The surface that the binder covered, on a DUF386 domain-containing protein from Paenibacillaceae, was built largely from β-strands. Nonpolar side chains lay there among polar and charged ones, with loops and a helix close by. The binder was a 63-residue minibinder. All structures and changes in binding described here were predicted computationally, and none was confirmed by measurement.

Target sequence: MIFGDSSKLATREFEIVHPVLREALLRLERTDLKALAPGKYEWDGDRVFLLIQELETAPKTDKKLESHERYVDIQYLIDGEEVIGYARRSSDHIVCQDELESKDFALYEDPAVEMDLLLKPGMFAVFFPADLHRPGVSGIVPGKIKKAVVKISCDLL

Starting binder sequence: MRYEILDVEPLYESGLYYAVVSARDLETGKEIEPLYPTKNPDGWTEEERQEFLDEVLEVLNAQ

In silico complex, binder last:
Amino acid sequence: MIFGDSSKLATREFEIVHPVLREALLRLERTDLKALAPGKYEWDGDRVFLLIQELETAPKTDKKLESHERYVDIQYLIDGEEVIGYARRSSDHIVCQDELESKDFALYEDPAVEMDLLLKPGMFAVFFPADLHRPGVSGIVPGKIKKAVVKISCDLL
Amino acid sequence: MRYEILDVEPLYESGLYYAVVSARDLETGKEIEPLYPTKNPDGWTEEERQEFLDEVLEVLNAQ
Repeated sequence: MIFGDSSKLATREFEIVHPVLREALLRLERTDLKALAPGKYEWDGDRVFLLIQELETAPKTDKKLESHERYVDIQYLIDGEEVIGYARRSSDHIVCQDELESKDFALYEDPAVEMDLLLKPGMFAVFFPADLHRPGVSGIVPGKIKKAVVKISCDLL
Repeated sequence: MRYEILDVEPLYESGLYYAVVSARDLETGKEIEPLYPTKNPDGWTEEERQEFLDEVLEVLNAQ
């Protein structure tokens, strides 16, 4: 998992990030994301694509931890405030729904230990297949957000 | 009629189900893929699917 801020991409810490991830983050920074309608936008066919979403955040109890196996997620906040839960995958995690073969997601029951990532506009988190994440969680108050999700095929990494 | 529907695919992202609708603008030839939050499309009856697509076309063609 990588947690960062797009205002800091010219720093030493991002020189060691995989080139495909670095280019995707730079493209997010250069794109007028607020002007894009909710939708799917292909950057490199089905290997790299952008999802623009508008949604209401909800209490943590209304959301599930999820994982992906074929794609890495870059979750980037455009507007509003979002909490994303994070857990490092372990043998103790219980799968409650497995759609990995057909839709590239699995859902998990609540773990004993979970970390909260507070995103403000321009902040992002990168989730690899070994990372569990709970997106769309509200901070103090539920609210409307706009977010970008870049899906990057694991074949490129 | 300005848009035609090419395809609808399910998507689960950010804790929600979406329909990814592939549509063609018949005036320009450009394709778009808008996202619509909805119940799980895999569970749709044929009637529910058609009602959803009719609503999507109405919204797209009203722009």

In the starting model, the binder's first strand laid Leu11 against the target's Leu51, Tyr12 against Phe105 and Leu107, and Glu13 against Leu51, Gln53 and Val149. The binder's Ser14 hydrogen-bonded to the target's Gln53 and Lys147, while its Glu33 and Leu35 lay along Lys40 and Gly39. Each step was made on, and compared with, the best design so far, called the parent sequence. Substitutions always refer to the binder.

## Step 1: Leu11Lys and Pro34Arg

Together, Leu11Lys and Pro34Arg were predicted to be strongly unfavorable, and no reliable binding pose emerged. Leu11 had rested on the target's Leu51, while Pro34, in a loop, only grazed its Pro38 and Gly39. A charge at a nonpolar contact or the loss of proline's rigidity could have been responsible. Neither substitution was kept.

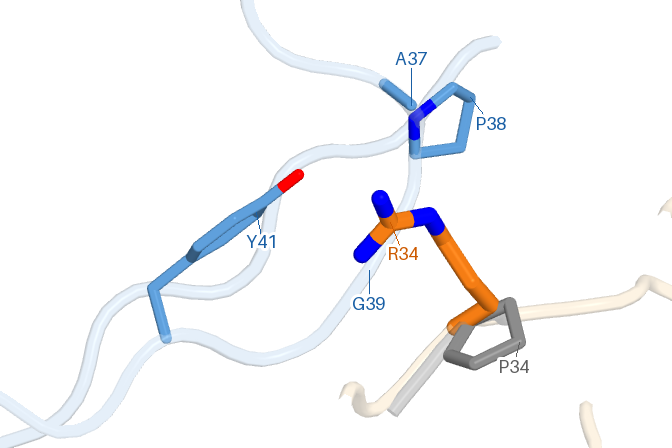
Pro34Arg near the target's Ala37, Pro38, Gly39 and Tyr41, with the old side chain in gray, the new one in orange and target residues in blue. Each close-up shows one of several predicted models, with close polar atoms joined by dashes; only those that persist from model to model count as bonds in the text.

## Step 2: Tyr17Trp

After Tyr17Trp, the predicted affinity for the target was higher. On the binder's second strand, tyrosine had hydrogen-bonded to the target's Gln97; the larger indole instead lay against Lys103 and Phe105. The binder's Glu13 also gained a hydrogen bond to the target's Gln75. Either change may have helped, and the variant became the parent sequence.

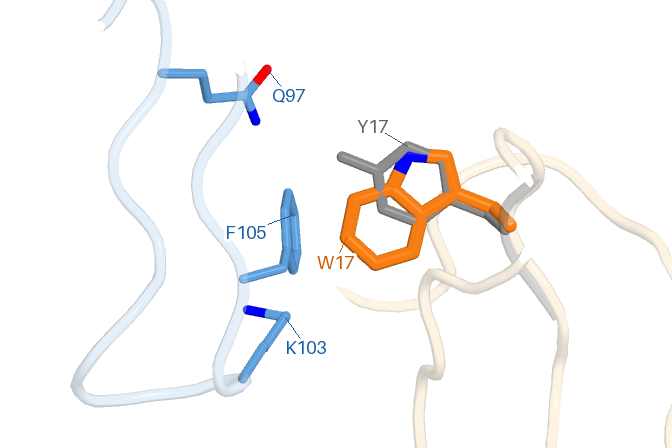
Tyr17Trp with the target's Gln97, Lys103 and Phe105.

## Step 3: Glu33Gln

Under Glu33Gln, modelled binding was essentially unaffected. This loop residue kept its backbone hydrogen bond and packing with the target's Lys40, and no longer placed a negative charge near the target's Glu42. That repulsion apparently mattered little, as did a new hydrogen bond from the binder's Tyr18 to the target's Gln53. The parent sequence stood.

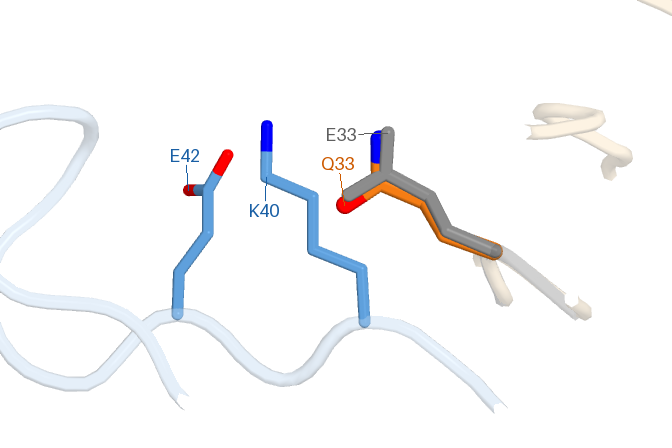
Glu33Gln beside the target's Lys40 and Glu42.

## Step 4: Glu4Gln

Glu4Gln had no appreciable effect on predicted binding. Neither side chain at this first-strand position made lasting contact with the target, so removing the charge presumably left the interface undisturbed. It was not retained.

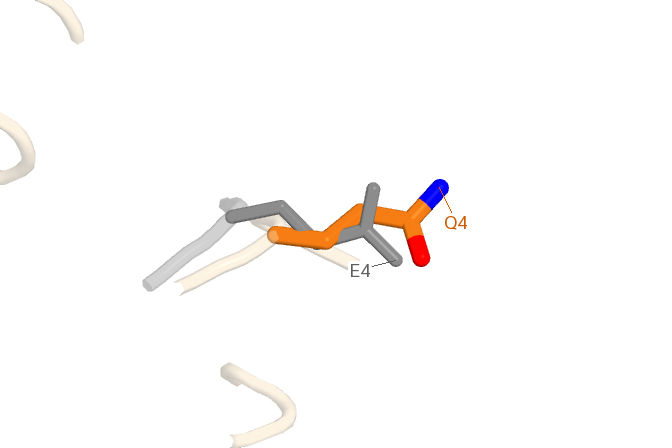
Glu4Gln, with no target residue close enough to be drawn.

## Step 5: Leu35Ala

After Leu35Ala, the expected affinity was far lower, and the complex could not be modelled with confidence. Leu35, on the binder's fourth strand, had covered the target's Gly39. Glycine has no side chain, so close packing there depends on bulk from its partner, which alanine's methyl group probably could not supply. Leucine stayed.

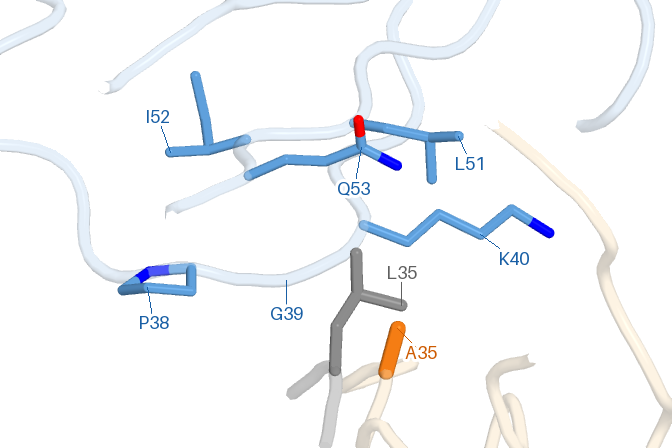
Leu35Ala with the target's Pro38, Gly39, Lys40, Leu51, Ile52 and Gln53.

## Step 6: Glu13Gln and Leu35Val

Under Glu13Gln and Leu35Val together, predicted binding was worse. Gln13 preserved the packing on the target's Leu51, Gln53 and Val149, but exchanged a salt bridge to Lys151 and a hydrogen bond to Gln75 for hydrogen bonds to Asp73 and Lys151. The shorter, β-branched Val35 touched the target's Pro38 as well as Gly39. The loss could not be assigned to either substitution, and both were dropped.

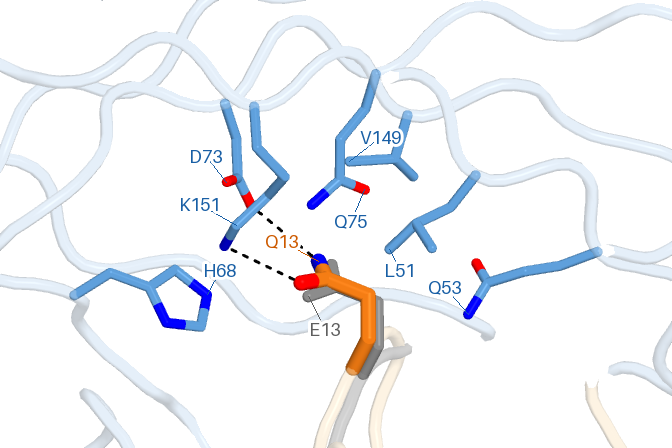
Glu13Gln among the target's Leu51, Gln53, Asp73, Gln75, Val149 and Lys151.

## Step 7: Glu33Leu

Glu33Leu was computed to be roughly neutral. Leucine made the same backbone hydrogen bond and packing contact with the target's Lys40 as glutamate had, suggesting that this contact did not need a polar side chain. The parent sequence was unchanged.

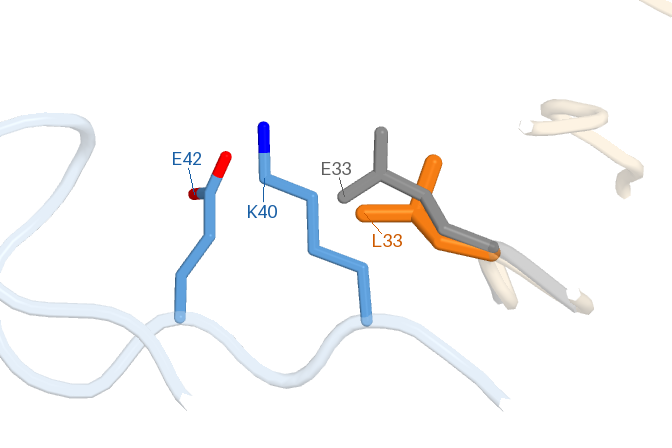
Glu33Leu beside the target's Lys40 and Glu42.

## Step 8: Glu13Leu

After Glu13Leu, the modelled affinity was higher. Glutamate had paired with the target's Lys151 and Gln75, but had also sat near the acidic Glu66 and Asp73. Leucine gave up those interactions, kept the packing on Leu51, Gln53 and Val149, and added a backbone hydrogen bond to Gln53. A hydrocarbon probably suited this partly nonpolar site better than a carboxylate, which is costly to strip of water.

Elsewhere, the binder's Tyr18 gained a hydrogen bond to the target's Gln53, and its Leu35 reached Lys40. Glu13Leu joined Tyr17Trp in the parent sequence.

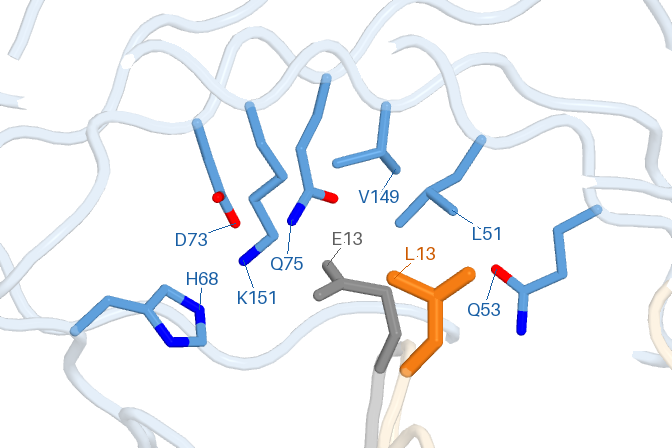
Glu13Leu among the target's Leu51, Gln53, Asp73, Gln75, Val149 and Lys151.

## Step 9: Glu33Gln

Under Glu33Gln, now alongside Leu13, predicted binding was about the same. The contacts with the target's Lys40 persisted, and removing the like charge near its Glu42 again brought no evident benefit. The substitution was set aside.

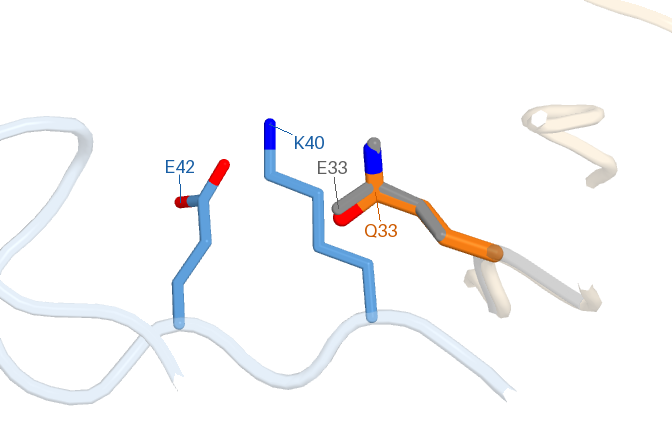
Glu33Gln with the target's Lys40 and Glu42.

## Step 10: Tyr12Asp

Tyr12Asp was predicted to be highly unfavorable, leaving no dependable model of the complex. The tyrosine ring had lain across the target's Phe105 and Leu107. A short, charged aspartate probably could not cover that hydrophobic patch, and may also have been repelled by the target's nearby Glu66. Tyrosine was kept.

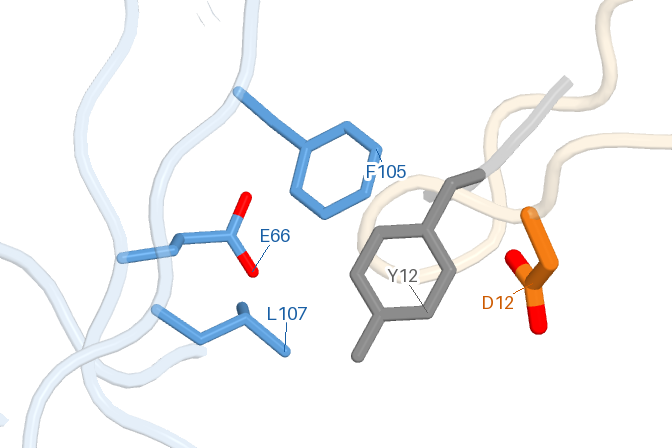
Tyr12Asp with the target's Glu66, Phe105 and Leu107.

## Step 11: Pro34Asp

After Pro34Asp, the computed affinity was far lower, with no credible pose. Proline's slight contact with the target's Pro38 and Gly39 did not explain so large a loss. Its ring may have held the backbone in a shape that positioned the binder's residues 33 and 35, which would also fit the result with arginine in step 1. Proline remained.

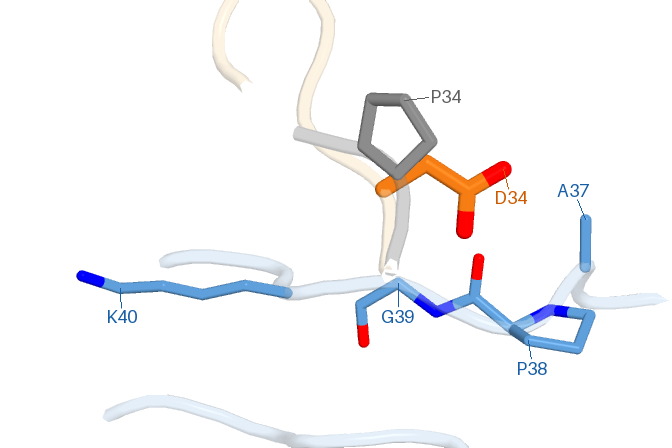
Pro34Asp, superimposed on the parent's pose, near the target's Ala37, Pro38, Gly39 and Lys40.

## Step 12: Tyr18Asn and Glu33Gln

Under Tyr18Asn and Glu33Gln together, predicted binding was better. On the second strand, Tyr18 had packed against and hydrogen-bonded to the target's Gln53, which the smaller asparagine scarcely reached. Gln33 kept the contacts with the target's Lys40. Meanwhile, the binder's Leu35 lost its packing on Lys40 and gained a backbone hydrogen bond to Pro38.

Glu33Gln alone had been neutral on this parent, which pointed to Tyr18Asn or to the combination. Removing the ring may have let the neighboring backbone settle against the target. Both substitutions were carried forward.

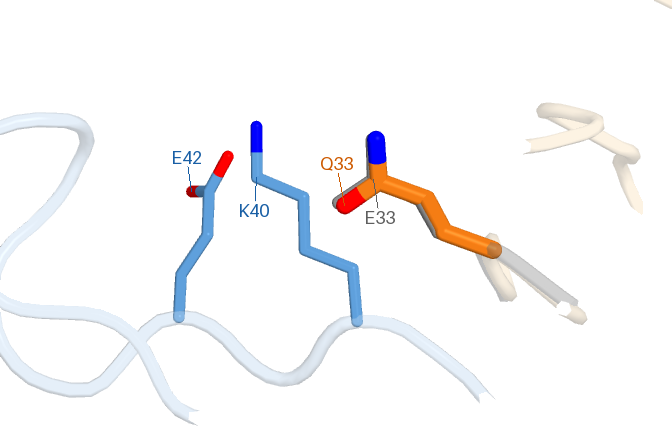
Glu33Gln next to the target's Lys40 and Glu42.

## Step 13: Leu35Lys

Leu35Lys was unfavorable in the prediction. Lysine retained the backbone hydrogen bond to the target's Pro38 and the packing on Gly39, and even reached Gln53. The contacts alone therefore did not explain the decline, but a flexible, charged chain may have filled the site less well than leucine. It was discarded.

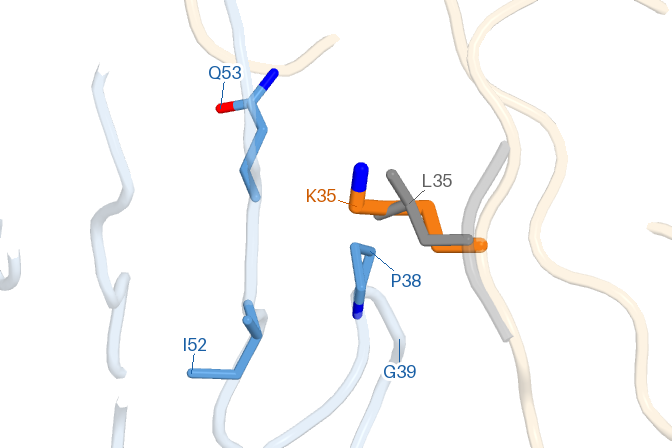
Leu35Lys with the target's Pro38, Gly39, Ile52 and Gln53.

## Step 14: Trp17Glu

After Trp17Glu, the predicted affinity was about the same. Glutamate made no persistent contact where tryptophan had lain on the target's Lys103 and Phe105, and the binder's Pro10 also lost touch with Lys103. The indole's packing thus seemed dispensable in this parent, which cautioned against explaining step 2 by that packing alone. Tryptophan stayed.

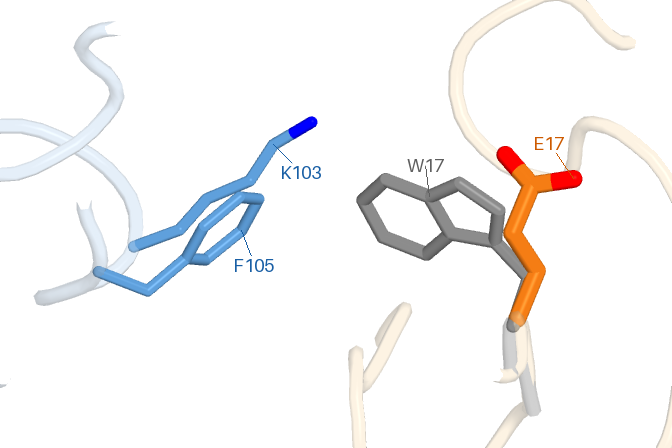
Trp17Glu with the target's Lys103 and Phe105.

## Step 15: Gln33Arg

Under Gln33Arg, modelled binding was largely unaffected. Arginine preserved the backbone hydrogen bond and packing with the target's Lys40, and formed no salt bridge with its Glu42. Acidic, neutral, nonpolar and basic side chains had all served here, consistent with a contact made chiefly by the main chain. Glutamine was retained.

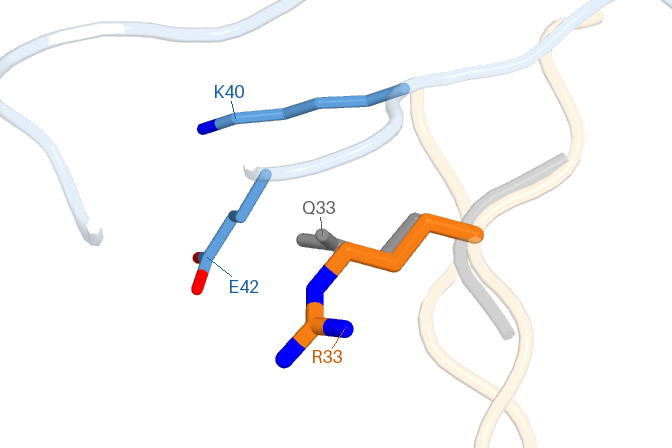
Gln33Arg beside the target's Lys40 and Glu42.

## Step 16: Pro10Ser

Pro10Ser had no clear effect on predicted binding. At this first-strand position, proline's packing against the target's Lys103 gave way to a hydrogen bond with the same residue, apparently an even exchange. The parent sequence stood.

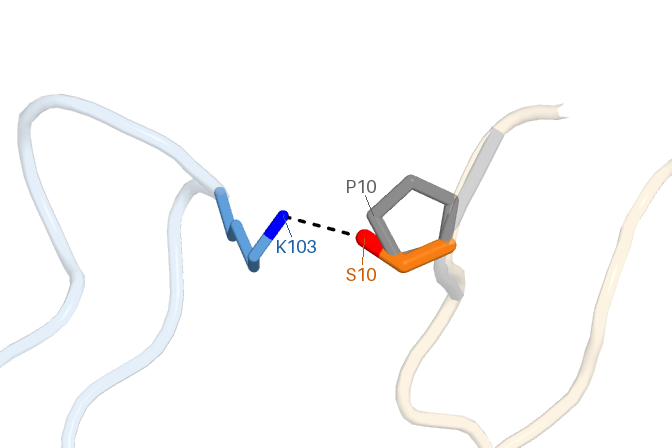
Pro10Ser with the target's Lys103.

## Step 17: Asp42Glu

After Asp42Glu, the expected affinity was much the same. The longer acid in this binder loop kept the salt bridge to the target's Lys103, although the binder's Pro10 no longer packed there. Lysine's flexibility probably accommodated either length. The substitution was not adopted.

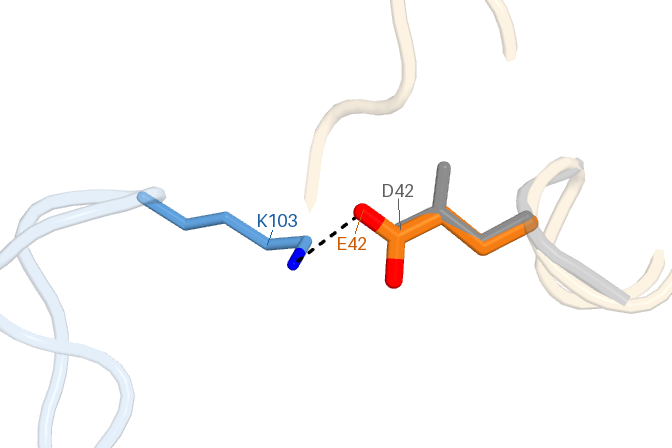
Asp42Glu with the target's Lys103.

## Step 18: Tyr12Phe

Under Tyr12Phe, predicted binding was essentially unaffected. Phenylalanine covered the target's Phe105 and Leu107 as tyrosine had. Taken with the aspartate result, this suggested that the ring mattered and the hydroxyl did not. Tyrosine remained.

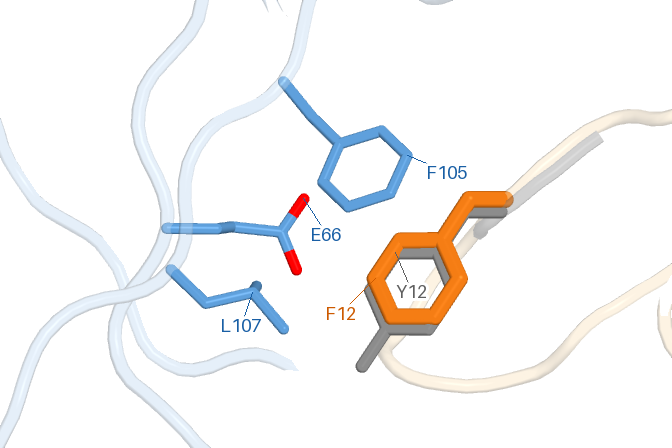
Tyr12Phe with the target's Glu66, Phe105 and Leu107.

## The final design and the target's preferences

The best design came from step 12 and carried Glu13Leu, Tyr17Trp, Tyr18Asn and Glu33Gln. It was predicted to bind far better than the starting sequence, through a confidently modelled interface.

Final binder sequence: MRYEILDVEPLYLSGLWNAVVSARDLETGKEIQPLYPTKNPDGWTEEERQEFLDEVLEVLNAQ

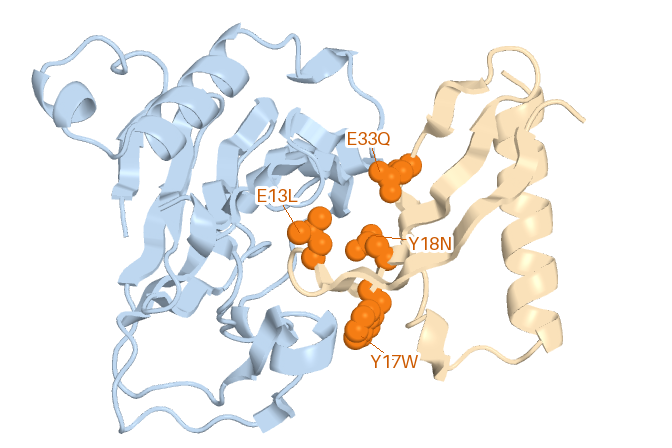
The whole final complex, with the target in pale blue, the binder in pale orange and side chains that differ from the start as orange spheres.

The predictions favored a nonpolar face on the binder's first strand: an aromatic ring at position 12 over the target's Phe105 and Leu107, and leucine at 13 against Leu51, Gln53 and Val149. The binder's Leu11 and the hydrogen bonds of its Ser14 persisted beside them, though neither was tested alone. Along the target's Pro38 to Lys40, the models favored backbone hydrogen bonds from binder positions 33 and 35, with proline at 34 and leucine at 35.

Tryptophan improved on tyrosine at binder position 17, although glutamate later did about as well, and the smaller asparagine was favored at 18 in the company of Gln33. Positions 4, 10 and 33 tolerated every replacement tried, and either acid served at 42. The predictions argued against an acid at 12 or 13, against giving up Pro34 for a charged residue, and against a small or charged side chain at 35.